A binder for this site on the DUF488 domain-containing protein of Oceanidesulfovibrio indonesiensis has to cover exposed aromatic rings, prolines and aliphatic side chains while accommodating the charged groups and polar backbone that lie among them. Every structure and outcome described here was predicted computationally, and none was measured.

Target sequence: METPIMPTNKIGMSYYGKESQFQNPVGITSGIPSGSSLSSNRHAPWLSPPFDISAKFNKGEISYAALKEIYRQLVAIDLEQFRCTIDALFDRFGNGIVLLGCQKNPSKCHRSILAEFINEHTEHQAVEVSEQHQLIEVDYAQIIADNPL

Starting minibinder, 74 residues: MTDEKAREIVKEAKELFEKNKKHYEGGDPDVVLLSAAKYALNGYSIYLNLVHGEPLLSDEEITELAKKFLKELS

Co-folded model of the target and the binder:
């Protein structure tokens, strides 16, 4: 029996390169990477760090700890707006969303910072989705705690 | 934050907004664009605070910079 990949109360977290394997992928970067098969209308750039900050991180000019702190402070400016923004994803894209970041390793990707905020401030649960579509419960709070400034 | 850097950040935010305009929520496009510019400026203000020890800009200062450079770039 085939079960739904993503239960209604969960938001999948994954990365580009695997998007054709998901029923409901959504990109959360400033732009969709070259070579991605993701349709251009499946894009939520407002969940990305600002382009300048992402560029600094990708060039190695700031650490993951700094990226984490900057992104966390940005989201925390208006947590009610954040909750509304996450809920609006379901209105636009439907259930079973899988959010795509750039890095395979969740410990090096802004998606894990976003995931921790989702878990803490909304009724949804963020979970990693394996290449075999298994739901892997990553301890995102531990990733945050392991990367102090 | 120098005016030159703030203008650069607002320009990039505007270009990204225009490239992705169809993906943003239905709302007043001017309000959404202002919010996008403020988000990018806040990110840089926090970066300067964390990395270089500069004081955070207030919401009023961020808003004034965003409006100033969105007007100049229009």
């Amino acid at each position: 029996m085939e079960t739904p990949i993503m239960p209604t109360n969960k938001i999948g977290m994954s990365y580009y390169g695997k998007e054709s394997q998901f029923q409901n992928p959504v990109g959360i970067t400033s732009g969709i990477p070259s070579g991605s098969s993701l349709s251009s209308n499946r894009h939520a750039p407002w969940l990305s760090p600002p382009f300048d900050i992402s560029a600094k991180f990708n060039k190695g000019e700031i650490s993951y700890a700094a990226l984490k702190e900057i992104y966390r402070q940005l989201v925390a400016i208006d947590l009610e707006q954040f909750r509304c923004t996450i809920d609006a994803l379901f209105d636009r894209f439907g259930n079973g969303i899988v959010l795509l970041g750039c890095q395979k390793n969740p410990s090096k990707c802004h998606r894990s910072i976003l995931a921790e905020f989702i878990n803490e401030h909304t009724e949804h649960q963020a979970v990693e989705v394996s290449e075999q579509h298994q739901l892997i419960e990553v301890d995102y709070a531990q990733i945050i705690a392991d990367n102090p400034l | 934050m120098t005016d030159e850097k703030a203008r650069e950040i607002v320009k990039e935010a505007k270009e990204l907004f225009e490239k992705n305009k169809k993906h943003y929520e239905g709302g007043d496009p001017d309000v959404v664009l202002l919010s996008a510019a403020k988000y990018a400026l806040n990110g840089y203000s926090i970066y300067l605070n964390l990395v270089h020890g500069e004081p955070l800009l207030s919401d009023e200062e961020i808003t004034e910079l965003a409006k100033k450079f969105l007007k100049e770039l229009s």

In the starting model, the binder's first helix ran from target D52 and F51 past W46 to the loop around S40. Its second helix covered target P50, I53, I70 and L74. Each variant was built on and compared with the working design, the best binder up to that point.

Y24W/Y44L/Y47F was predicted to impair binding severely. Binder Y24, in the first helix, had rested on target W46, while Y44 and Y47, in the second, met target K56, with Y47 also reaching I53, I62 and I70. The variant could not be placed reliably, leaving the responsible replacement unknown.

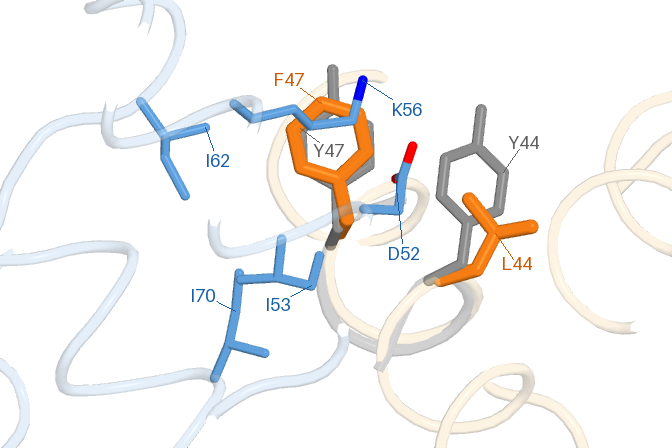
Y47F and Y44L overlaid on the earlier pose near target I53, K56 and I70, with old side chains gray, new ones orange and target residues blue. The close-ups each come from a single predicted structure, whose polar contacts are dashed; the description keeps to bonds found in a majority of the models.

L16I/Y39R/Y44F was expected to hurt badly. In a shifted pose, binder I16 met target F51, and F44 only grazed target K56. Arginine at second-helix position 39 kept the tyrosine's hydrogen bond to the target S48 backbone but lost its contact with P50 and L74, suggesting that the bond alone could not substitute for the ring.

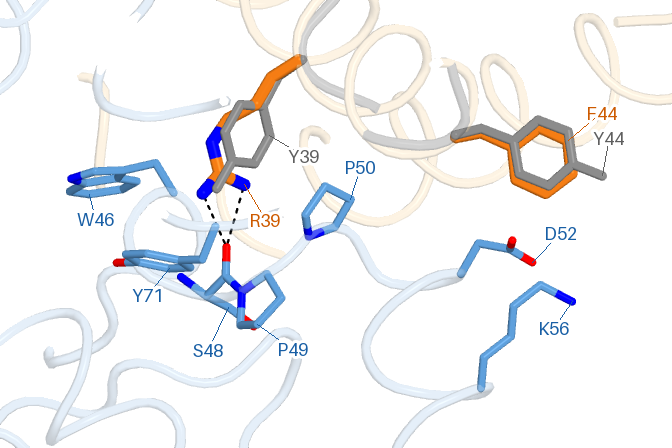
Y39R and Y44F near target S48, P50, D52 and K56.

Y39M alone was predicted to diminish binding sharply, and no dependable pose emerged. Methionine is hydrophobic but has neither a flat ring to lay against target P50 and L74 nor a hydroxyl for the S48 backbone. Tyrosine probably suited the site by offering both.

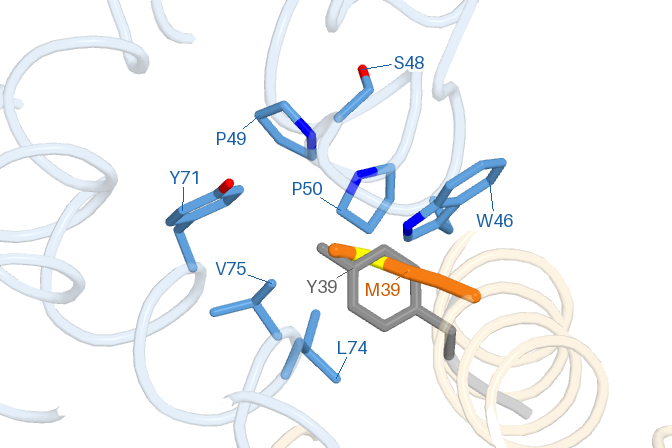
Y39M among target S48, P49, P50 and L74.

The predicted effect of L16M/E25D/A40K was strongly deleterious. Binder M16 reached target S30 and P45, K40 leaned on target P50, and loop residue 25 stayed marginal to target R92. Binder Y44 traded target K56 for D52. These mostly added contacts did not explain the loss.

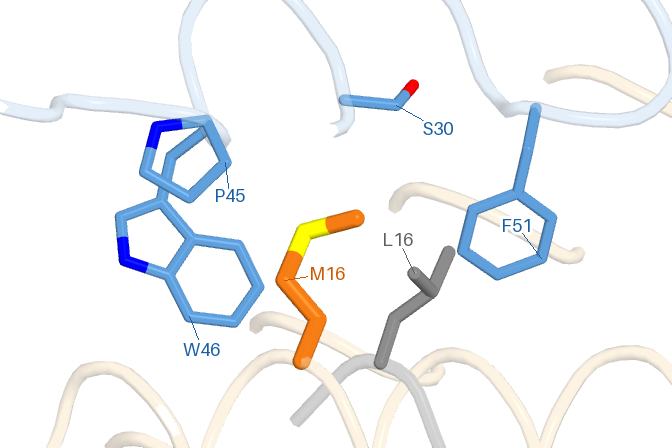
L16M beside target S30, P45, W46 and F51.

H23F/I46V was predicted to impair binding greatly. Binder H23 had hydrogen-bonded to the target S40 backbone, and I46 had nestled against target I70, Q73 and L74. The binder now docked differently, with F23 on target A66 and I70 and V46 on target W46. Losing the polar anchor at position 23 may have contributed.

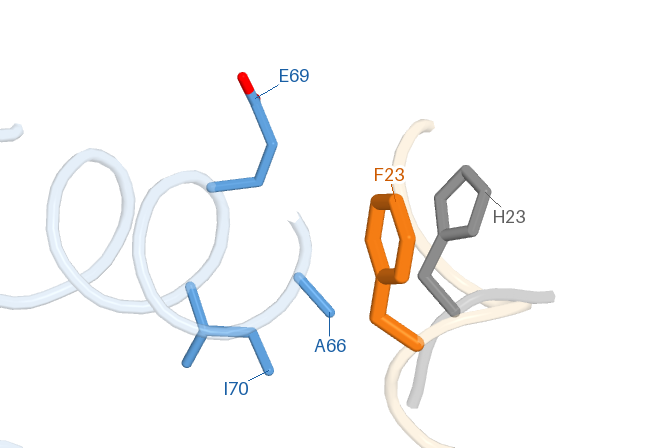
H23F near target A66, E69 and I70, with the old binder overlaid on the new pose.

Y44W/I46M was expected to hurt considerably. The larger ring at position 44 spread across target D52, I53 and K56, while methionine kept target Q73 and L74 and exchanged I70 for I77. Contacts also appeared elsewhere, so the cause of the decline was unclear.

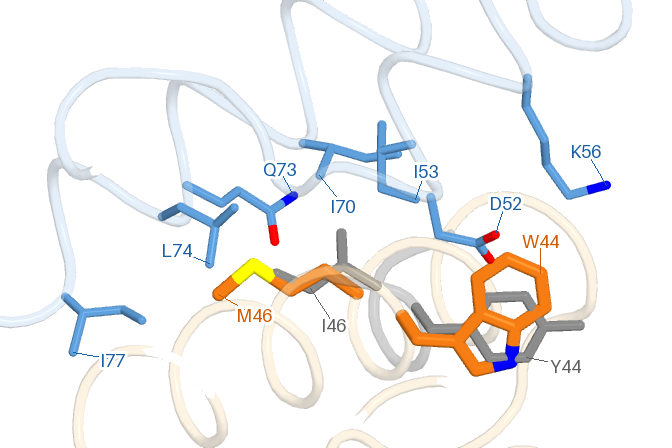
I46M and Y44W with target D52, K56, Q73, L74 and I77.

K5H was predicted to improve binding, and this variant became the working design. Lysine, early in the first helix, had formed a salt bridge with target D52, whereas histidine made no lasting contact. Binder I9 now met D52, and binder Y44 left target K56. Exposed salt bridges often contribute little because water solvates both partners well, though that would not by itself explain a gain.

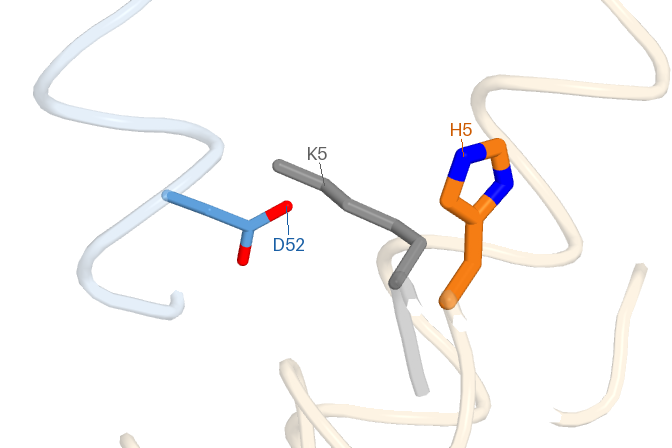
K5H with target D52.

For K22E/L50D/L56Y, binding was predicted to diminish steeply. Binder K22 and L56 had been peripheral, but L50, in the second helix, had lain against target E69, I70 and L149. Aspartate there would put a negative charge beside a glutamate and nonpolar side chains. That was a plausible cause, although the variant gave no trustworthy pose in which to check it.

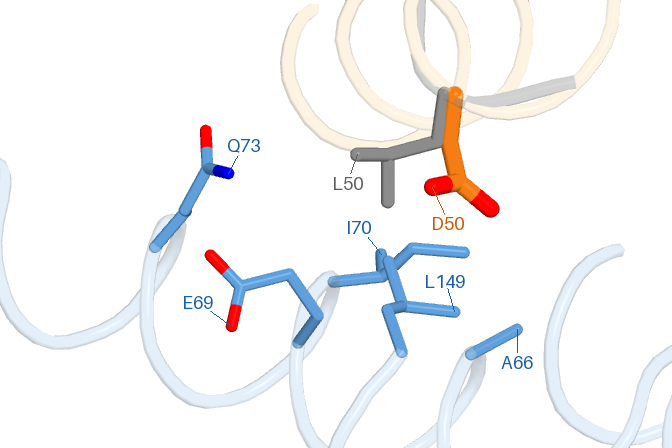
L50D overlaid on the earlier pose near target E69, I70 and L149.

L16Y/H23S was predicted to boost binding, and both replacements were carried forward. Where leucine had only brushed target S30, tyrosine hydrogen-bonded to its backbone and lay against S30, P45 and F51. Binder S23 kept the bond to the target S40 backbone and the one from its own backbone to target R92. It gave up histidine's contacts with target N41 and W46 and its side-chain bond to R92, but gained a bond to H43. Either replacement could have seated the first helix better against these loops.

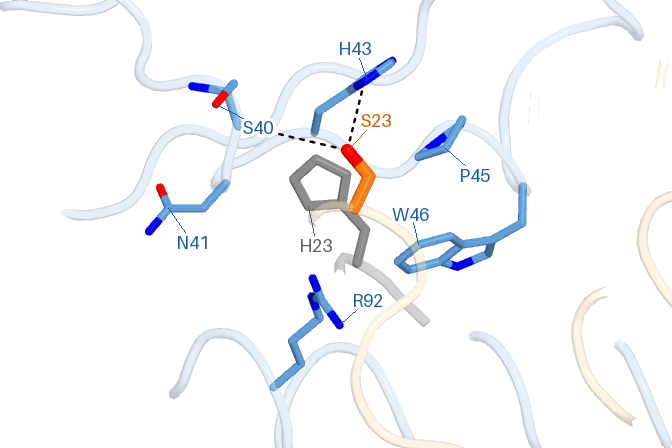
H23S among target S40, H43, P45 and R92.

S23Y was predicted to be deleterious. The ring touched target S40, H43 and P45, but the serine's hydrogen bonds vanished, as did one from the binder E25 backbone to target R92. This position appeared to need hydrogen bonding at close range more than added surface.

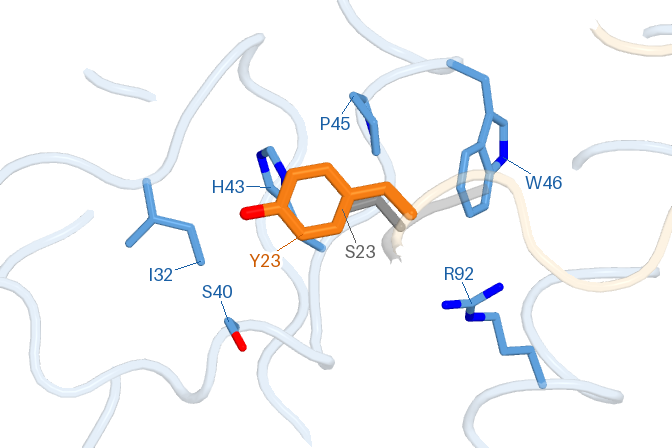
S23Y beside target S40, H43, P45 and R92.

A36V/I46R/V51F was expected to help, and all three second-helix replacements entered the working design. The binder's new F51 reached target I62 and A66, where valine had made no stable contact. Binder R46 lost target I70 but kept Q73 and L74, as arginine's long aliphatic stem allows, and V36 stayed out of contact. Binder E12 and A13 also settled against the target's own F51. The added aromatic coverage was a likely contributor, but it was not tested alone.

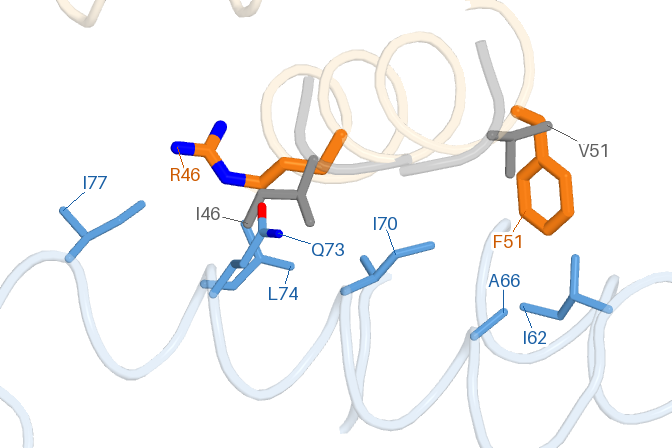
I46R and V51F with target I62, A66, Q73 and L74.

E12Q/Y16T/F51W was predicted to be highly deleterious, with no reliable placement of the binder. Its E12 and Y16 had both contacted target F51, and threonine was probably too short to reproduce tyrosine's bond to the target S30 backbone. Tryptophan may also have fitted poorly against target I62 and A66.

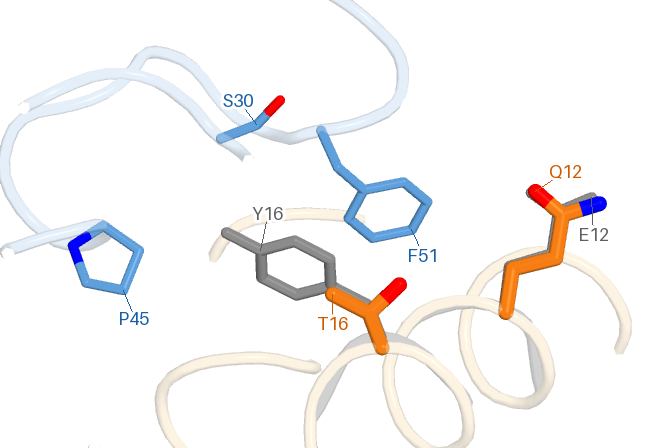
Y16T and E12Q overlaid on the earlier pose near target S30, P45 and F51.

R46N/Y47R/L50K was predicted to diminish binding drastically. The old side chains had covered a largely nonpolar patch including target I62, A66, I70 and L74. In a different pose, N46 hydrogen-bonded to target T85 and R92, while R47 and K50 formed salt bridges with target D78 and D87, respectively. The new polar pairings apparently could not repay the lost hydrophobic burial.

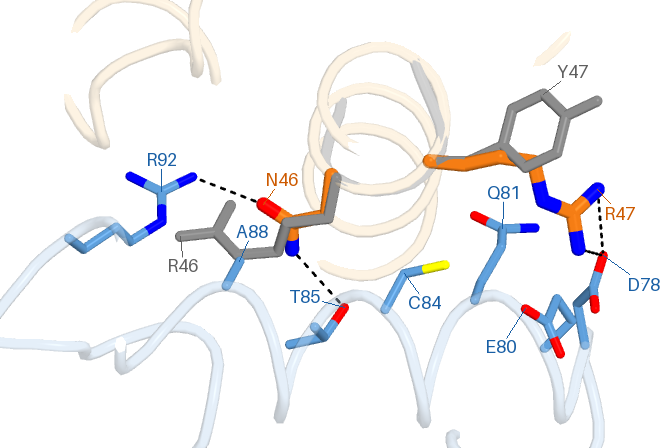
R46N and Y47R near target D78, C84, T85 and R92, with the old binder overlaid on the new pose.

A13S/K22M was expected to hurt substantially, and the binding geometry became uncertain. Binder A13 had touched target F51, while K22 only skimmed target S40 and R92. A hydroxyl pressed against the phenyl ring may have been costly, although an effect of methionine could not be excluded.

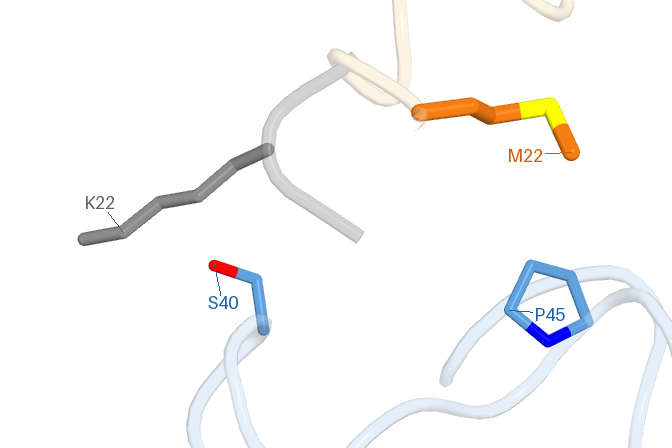
K22M overlaid on the earlier pose near target S40 and P45.

G43T/Y47D was predicted to impair binding heavily and yielded no credible complex. Binder G43 had sat just within reach of target P50, I53, I70 and L74, where a branched side chain might not fit. Aspartate also removed the ring that had covered target K56 and I62.

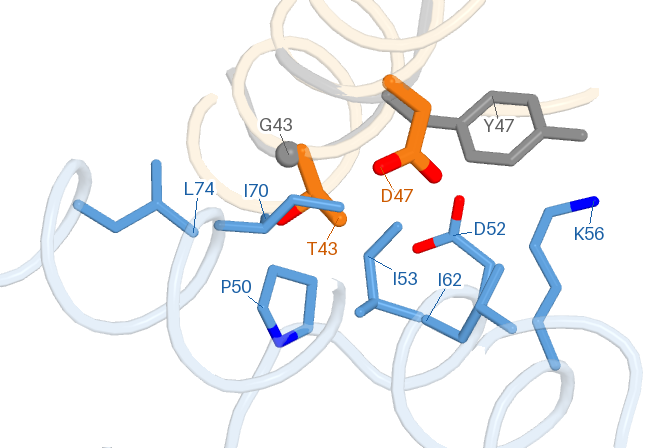
Y47D and G43T overlaid on the earlier pose near target P50, I53, K56 and I62.

E25D, this time alone, was predicted to be neutral and was not kept. The hydrogen bond from this loop residue's backbone to target R92 gave way to a glancing contact, suggesting that it contributed little.

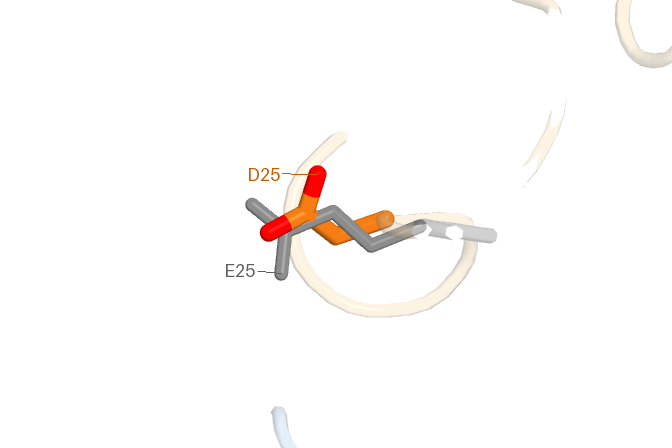
E25D, with no target residue close enough to be drawn.

With N20H, predicted binding was essentially unchanged, and asparagine stayed. Both side chains merely brushed target S30, G31 and H43, consistent with a minor role for this first-helix position in the working design.

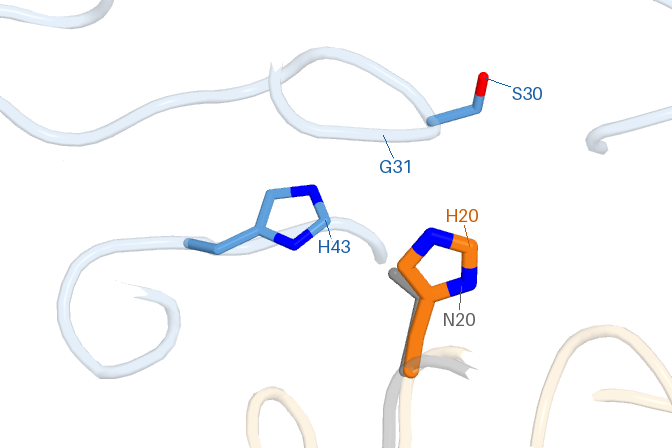
N20H near target S30, G31 and H43.

E12T/G43K/R46Y was expected to hurt severely, and no convincing pose was found. It altered the side chains facing target F51, Q73 and L74 and put lysine where glycine had faced nonpolar residues. As with G43T, crowding was plausible, but neither variant isolated position 43.

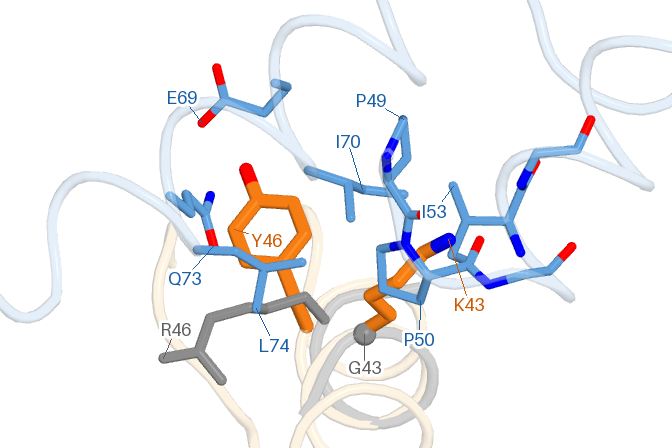
R46Y and G43K overlaid on the earlier pose near target P50, I53, I70, Q73 and L74.

The best design overall carried K5H/L16Y/H23S/A36V/I46R/V51F. It was predicted to bind far better than the start, with a confidently modelled interface.

Final sequence: MTDEHAREIVKEAKEYFEKNKKSYEGGDPDVVLLSVAKYALNGYSRYLNLFHGEPLLSDEEITELAKKFLKELS

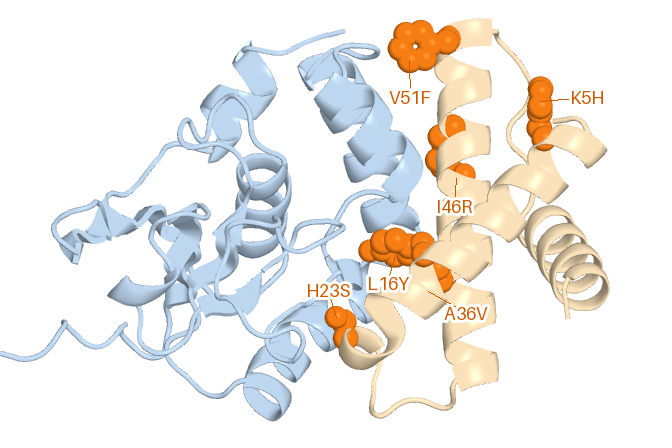
The final complex, with the target pale blue, the binder pale orange and side chains that differ from the start as orange spheres.

The predictions favored a binder that hydrogen-bonded to the target's loops and covered its nonpolar patches. On the first helix, this meant tyrosine at 16 for target S30 and F51, a small polar residue at 23 for target S40 and H43, E12 and A13 against target F51, and Y24 over target P45 and W46. On the second, it meant tyrosine at 39 for target S48, P50 and L74, a long side chain such as arginine at 46, and aromatic or aliphatic residues at 47, 50 and 51 over target I62, A66 and I70. Single replacements argued most directly against losing Y39 or placing tyrosine at 23. Combined replacements argued more tentatively against enlarging G43 or introducing charge at 47 and 50.